# Nanobody design against a DUF4240 domain-containing protein

Target, a DUF4240 domain-containing protein: MWQLVEEAAAGAAGVEEQAKRLTELLTARTPEEVVEFARLFDEQLARANRWDLWAAAYVALGGCSDDGFDYFRSWLISLGRKAFEVALADPDALAGLGYDDEDFGDGEWLLHAAGHAYEQLTGQALPPTQTRPADTSGEPFDEDDWDGLVEQFPRLAARFDLS

Starting nanobody (VHH), numbered sequentially along the chain: DVQLVESGGGLVQPGGSLRLSCAYSGSGLYFYSIDWYRQAPGKERELVAGIRFRVGSSADSTNYADSVKGRFTISRDSAKNTVYLQMNSLKPEDTAVYYCNAEVRRGSKLYDYWGQGTQVTVSS

Here is the predicted structure of the unmutated complex.
Amino acid sequence: MWQLVEEAAAGAAGVEEQAKRLTELLTARTPEEVVEFARLFDEQLARANRWDLWAAAYVALGGCSDDGFDYFRSWLISLGRKAFEVALADPDALAGLGYDDEDFGDGEWLLHAAGHAYEQLTGQALPPTQTRPADTSGEPFDEDDWDGLVEQFPRLAARFDLS
Amino acid sequence: DVQLVESGGGLVQPGGSLRLSCAYSGSGLYFYSIDWYRQAPGKERELVAGIRFRVGSSADSTNYADSVKGRFTISRDSAKNTVYLQMNSLKPEDTAVYYCNAEVRRGSKLYDYWGQGTQVTVSS
Repeated sequence: MWQLVEEAAAGAAGVEEQAKRLTELLTARTPEEVVEFARLFDEQLARANRWDLWAAAYVALGGCSDDGFDYFRSWLISLGRKAFEVALADPDALAGLGYDDEDFGDGEWLLHAAGHAYEQLTGQALPPTQTRPADTSGEPFDEDDWDGLVEQFPRLAARFDLS
Repeated sequence: DVQLVESGGGLVQPGGSLRLSCAYSGSGLYFYSIDWYRQAPGKERELVAGIRFRVGSSADSTNYADSVKGRFTISRDSAKNTVYLQMNSLKPEDTAVYYCNAEVRRGSKLYDYWGQGTQVTVSS
């Protein structure tokens, strides 16, 4: 999984181009390999399904809906394995990574790459491979307490000029 | 930047129903809440119903003016970026211009935006 994500990122001008390249790389694989890629991708999305990461996205984006959090987690994966693991270890450490601020959390296109490749290979929709986790892990944040959220993520607050 | 477009108003008989729509847009902005207000001729604008957008939980938080409880229902279709006001058992006193109001988060602040309004007339 990570090898293909990182190969697709090389020379890409953003997540949209990376997603198109990833679809191309997956279309060169068997349908079974695409299903396995999708399963592994979903595992990483599940690992990042945490309230502390959602709170970090909420602060940096100035709000983050349920869909916005899906896109943010996909975007974390788009940055590659090392950056992904840094974010999981400390969400505020995202402030120190080398992405364009305009691209922060903008991972929607990558979510669809395996589905597009599978449909192109088989003419069928990518089957669901497992039950998704129902609950986000950890302690929910208070989205009405903006000042408290900013205090929790001082490095992100500084990078995105928040107060 | 932020656009709010109301639709669905019109003329209806007492006891009838209408569904108002508020299509909201603003790239990269977090919509904190959408409220419906109404203003009858010679009266002040009053809150009718509101919906606060909530993360993670299955249900957004809703509230209603006492005068419309049980008759009006506010709901959201996030896929269409649209908030609906279903108005049932309409009465002549519901006649007003209905306005969509959005609170949008821009960093630490919430800003209000208003639509142009849509006329609802309840008459025999």

All structures and binding effects described here were predicted by computation, and none was measured.

## 1. R54H+G56N

The CDR2 edits R54H+G56N ranked about level with the starting design, which remained the working design. Binder R54 had formed salt bridges with target E143 and D144, whereas histidine kept only a hydrogen bond to E143. Position 56 lost its backbone hydrogen bond to target D66. These contacts appeared dispensable in this setting.

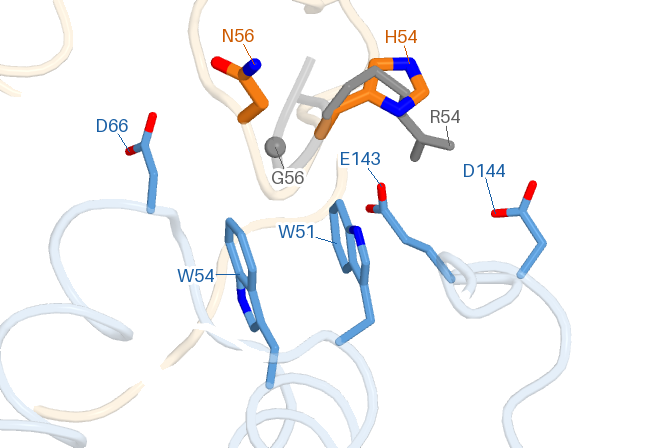
R54H+G56N near target W51, W54, D66, E143 and D144, with old side chains gray, new ones orange and target residues blue. Here and below, any dashes link polar atoms that lie close in one sampled model; the text counts only contacts that most of the models share.

## 2. Y30F+R105K

The calculation disfavored Y30F+R105K. In CDR1, binder Y30 had rested against target Y58 and G63 to S65 and hydrogen-bonded to E143. In CDR3, R105 had lain against target Y58, G62 and W146. The variant lacked both the tyrosine hydroxyl and the flat guanidinium group, but its binding mode was too uncertain to show which mattered.

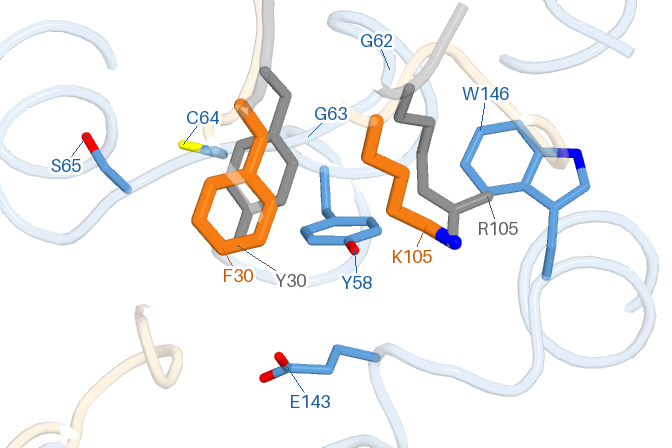
Y30F+R105K with target Y58, G62 to S65, E143 and W146.

## 3. R54Y

R54Y underperformed in silico. It removed the binder's positive charge facing target E143 and D144, and no reliable placement emerged. Since histidine had been tolerated here alongside G56N, the bulkier tyrosine ring may have mattered more than the lost charge.

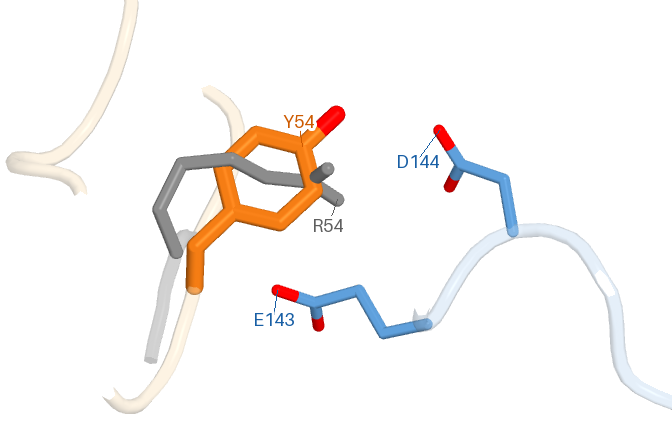
R54Y overlaid on the earlier design's pose, beside target E143 and D144.

## 4. V55L

V55L, in CDR2, ranked better and became the working design. Binder V55 had touched target W51, W54 and E143. Leucine kept those neighbors and also reached Y58, S65 and F141, so its extra carbon probably filled this largely aromatic pocket more completely. Binder G107 also gained a backbone hydrogen bond with target G62. The gain came despite the loss of the binder's R54 salt bridge to target E143 and its R105 contact with W146.

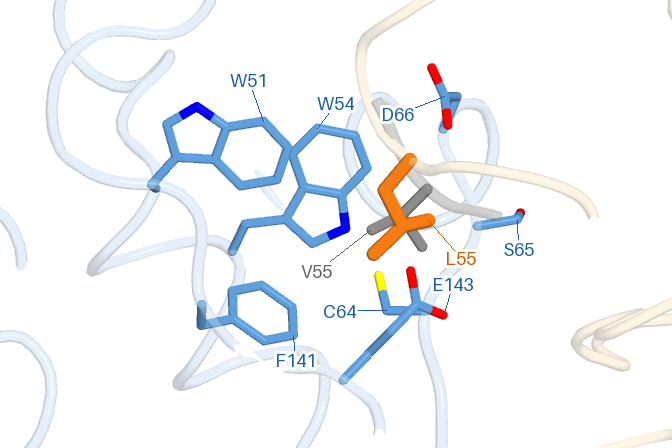
V55L among target W51, W54, S65, F141 and E143.

## 5. L55Y

L55Y ranked worse than the working design. The binder's tyrosine contacted target W54, S65 and D66, giving up leucine's contacts with W51, Y58, F141 and E143. A long, rigid ring with a polar tip apparently could not settle where the branched aliphatic side chain had.

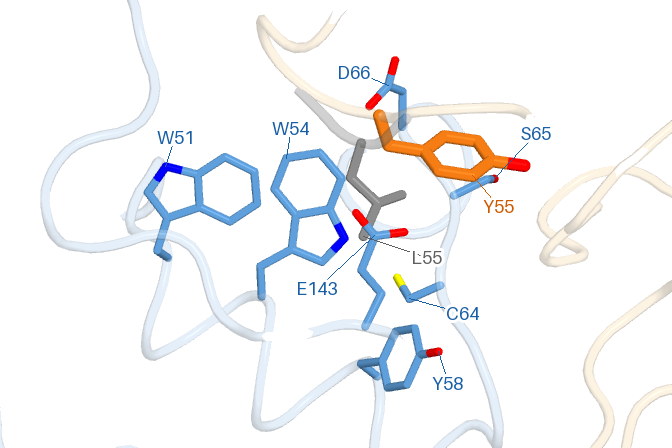
L55Y with target W51, W54, Y58, S65, D66 and E143.

## 6. Y30Q+G107L

Y30Q+G107L underperformed by a wide margin, and its docking was too uncertain to assign contacts. Glutamine replaced the binder ring that had lain along target Y58 and G63 to S65. Leucine added bulk in CDR3, where the binder's backbone had bonded to that of target G62. Crowding there was plausible, though the two effects could not be separated.

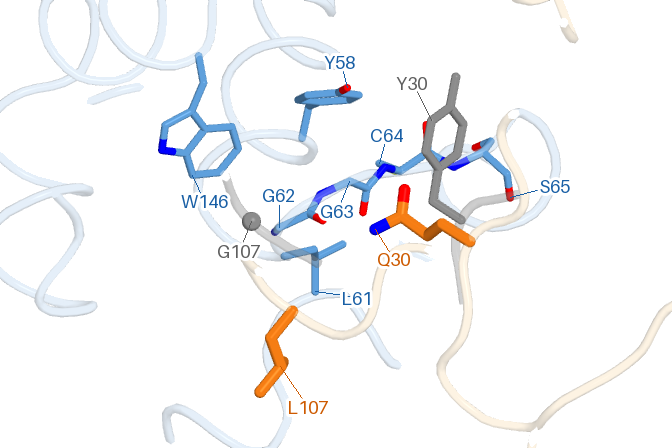
Y30Q+G107L superimposed on the earlier design's pose, with target Y58 and L61 to S65.

## 7. Y32G+S108G

The calculation strongly disfavored Y32G+S108G. In CDR1, binder position 32 lost its packing and hydrogen bond with target D144. In CDR3, position 108 went from resting on target W146 to grazing it. Binder R52 also lost a salt bridge to target E143, and R105 its contact with Y58. Two new glycines may have loosened the loops as well as shrinking the interface.

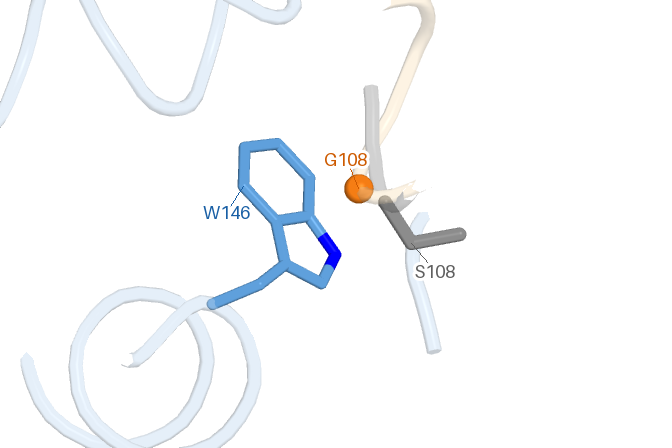
S108G beside target W146.

## 8. S108M

S108M ranked worse. Like serine, the binder's methionine lay against target W146, and binder L29 gained a backbone hydrogen bond to target S65. These contacts did not explain the decline, though a longer hydrophobic side chain evidently was not enough here.

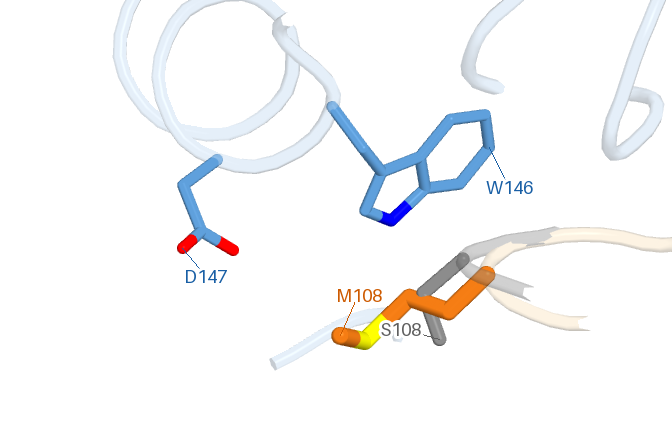
S108M near target W146 and D147.

## 9. S108P

S108P outperformed the working design in silico and was carried forward. Proline kept the contact with target W146. Its ring stacks well on tryptophan and restricts the backbone, which may have held CDR3 in a suitable shape. In CDR1, the backbone of binder G28 gained hydrogen bonds with target S65, and Y30 gained packing against target E143.

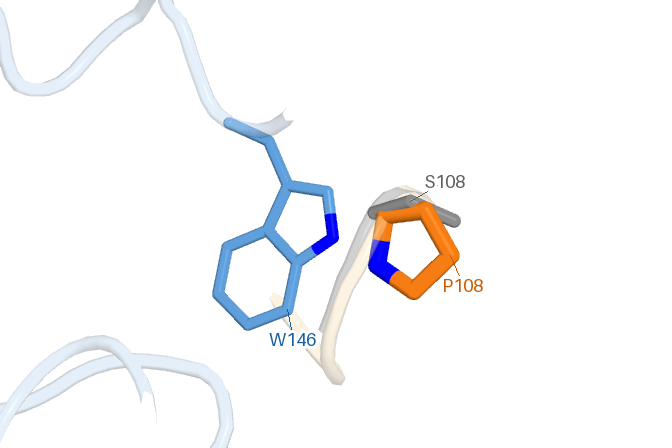
S108P next to target W146.

## 10. R52K

R52K, in CDR2, ranked far worse. Binder R52 had formed a salt bridge with target D144, but lysine found no stable partner. The binder's hydrogen bonds from S27 to target Y71 and from G28 to target S65 also disappeared, although Y32 picked up D144. With the charge unchanged, the result suggested a need for arginine's reach and its ability to donate hydrogen bonds from several nitrogens.

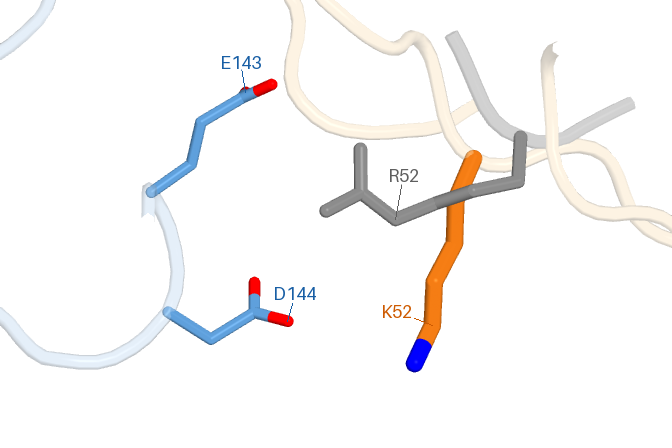
R52K with target E143 and D144.

## 11. G107A

G107A was heavily disfavored by the calculation. The binder's alanine preserved the backbone bond with target G62 and added packing on G62 and W146. In CDR1, however, S27 lost its bond to target Y71 and G28 its bonds to target S65. Even a methyl group may have been enough to reshape CDR3 or shift the binder on the target.

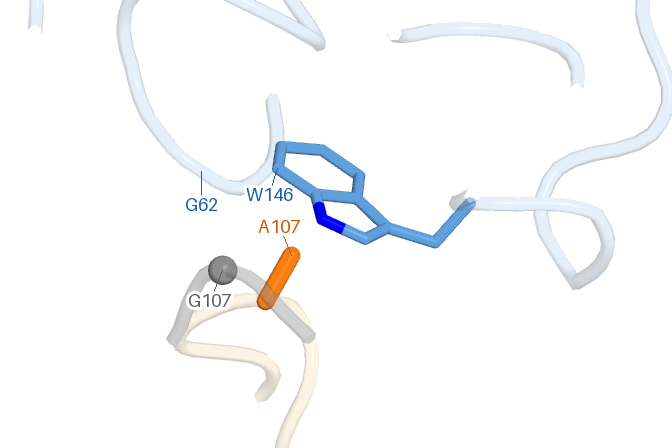
G107A beside target G62 and W146.

## 12. Y30G

Y30G made no clear difference to the ranking and was not kept. Binder Y30 had contacted target Y58, G63 and E143, while glycine only brushed S65. Binder R54 lost its salt bridge to target D144, and L55 its backbone bond to E143. New hydrogen bonds from binder L29 to target S65 and from Y32 to D144 may have compensated. Despite its broad contacts, the tyrosine appeared nonessential.

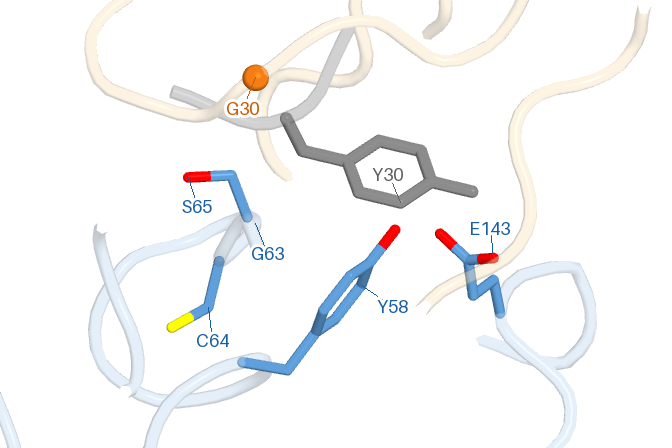
Y30G with target Y58, G63 to S65 and E143.

## 13. G28R+I34V

The calculation favored G28R+I34V, and both CDR1 edits entered the working design. Binder R28 retained glycine's backbone bonds with target S65, while its side chain lay against Y71 and formed salt bridges with target D106 and E108. Arginine suits such a patch, where an aromatic ring sits near carboxylates. Binder S27 traded its bond to target Y71 for bonds to S65 and D67.

Binder position 34 had no lasting target contact before or after. R28 was therefore the likelier source of the gain, but neither edit was tested alone.

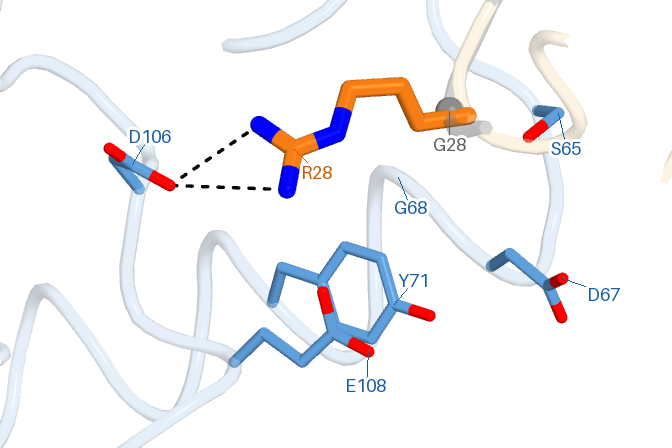
G28R among target S65, D67, Y71, D106 and E108.

## 14. G107W

G107W ranked far below the working design. The binder's tryptophan kept the backbone bond with target G62, hydrogen-bonded to Y58 and packed against Y58, G62, D144 and W146. Meanwhile, binder S27 lost its bonds to target S65 and D67, and R28 lost a backbone bond with S65. As with alanine, added contact in CDR3 came with lost bonds in CDR1, suggesting that this arrangement left no room for a side chain at position 107.

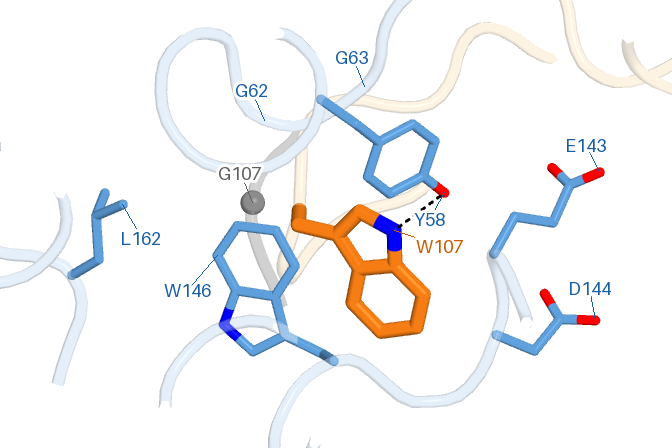
G107W with target Y58, G62, D144 and W146.

## 15. S27A

S27A underperformed in silico. Binder S27 had bonded to target S65 through its backbone and also to D67, and alanine kept neither bond. Neighboring R28 lost its hold on target S65 and Y71. The serine hydroxyl probably helped anchor this stretch of CDR1.

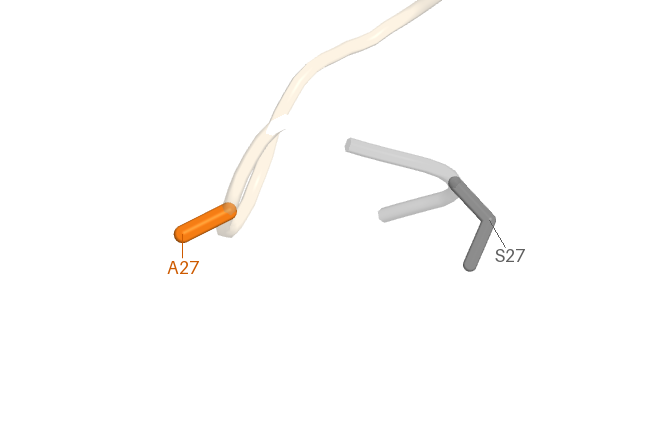
S27A with the old binder overlaid on the new pose, where no target residue is near enough to be drawn.

## 16. P108V

P108V was strongly disfavored. In the working design, binder P108 touched target W146, L162 and S163, but valine reached only W146. Binder S27 again lost its bonds to target S65 and D67, and R28 a backbone bond with S65. Valine is similar in size to proline, so the result pointed to ring shape and backbone restraint as the useful features.

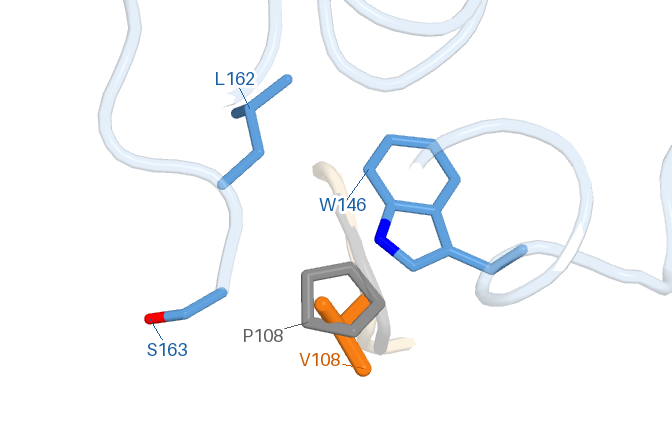
P108V near target W146, L162 and S163.

## 17. S27E+Y30W

S27E+Y30W ranked worse. The binder's glutamate made no persistent contact, possibly because the acidic target D67, serine's former partner, repelled it. Tryptophan lay along target G63 to S65 without tyrosine's contacts to Y58 and E143. Binder R28 also came away from target S65 and Y71. This resembled S27A, although tryptophan may have contributed too.

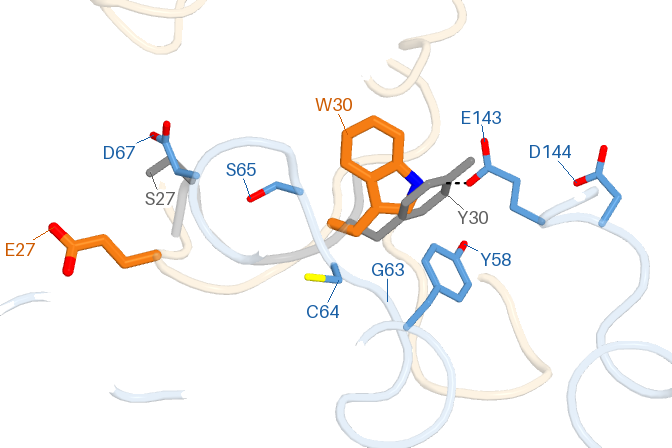
S27E+Y30W with target Y58, G63 to S65, D67 and E143.

## 18. L55Y

L55Y, now made with binder R28, V34 and P108 in place, underperformed in silico. Tyrosine again contacted target W54, S65 and D66, losing leucine's reach to W51, Y58 and F141 and its backbone bond to E143. Binder S27 and R28 also lost bonds to target S65. The pocket's apparent preference for leucine held in both backgrounds.

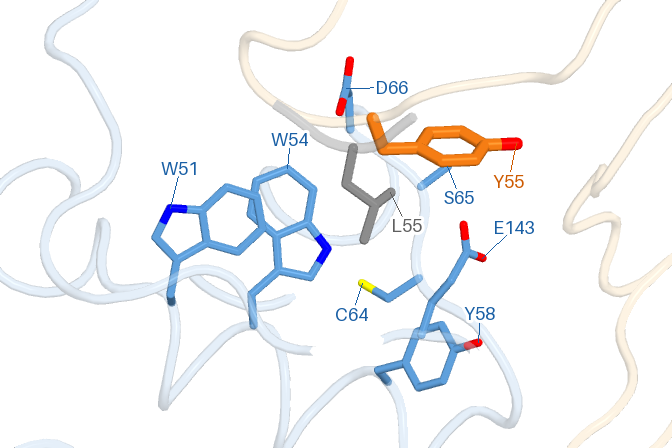
L55Y among target W51, W54, Y58, S65, D66 and E143.

## Final design

The best design carried G28R, I34V, V55L and S108P. It ranked far better than the start, and its interface was predicted with confidence.

Final sequence: DVQLVESGGGLVQPGGSLRLSCAYSGSRLYFYSVDWYRQAPGKERELVAGIRFRLGSSADSTNYADSVKGRFTISRDSAKNTVYLQMNSLKPEDTAVYYCNAEVRRGPKLYDYWGQGTQVTVSS

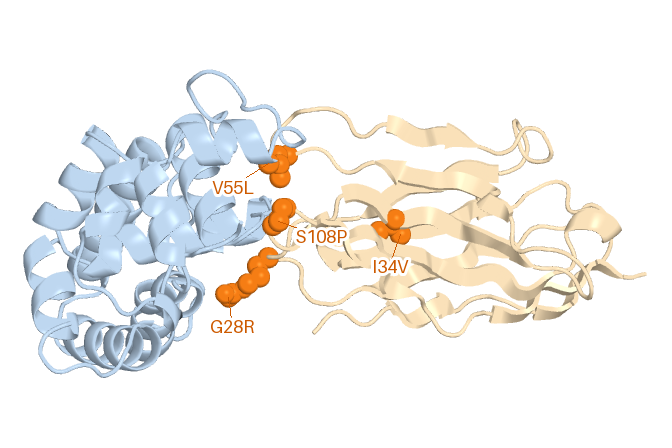
The final complex, with the target pale blue, the binder pale orange and side chains that differ from the start as orange spheres.

## What the predictions favor

In CDR1, the predictions favored serine at binder position 27, bonded to target S65 and D67. Arginine at 28, introduced together with V34, complemented target Y71, D106 and E108. Binder Y30 was less critical, since glycine ranked about the same.

In CDR2, they favored arginine at 52 facing target D144, and leucine at 55 in the pocket lined by target W51, W54, Y58 and F141. Binder positions 54 and 56 tolerated histidine and asparagine together.

In CDR3, they favored glycine at 107 against the backbone of target G62, and proline at 108 against target W146, L162 and S163. Binder R105 also contacted target Y58 and W146, but was never changed alone.

The binder substitutions to avoid, by these calculations, were alanine at 27, lysine at 52, tyrosine at 54 or 55, added bulk at 107, and methionine or valine at 108. Extra local contact did not ensure better predicted binding, and several disfavored variants made it while losing the CDR1 backbone bonds to target S65.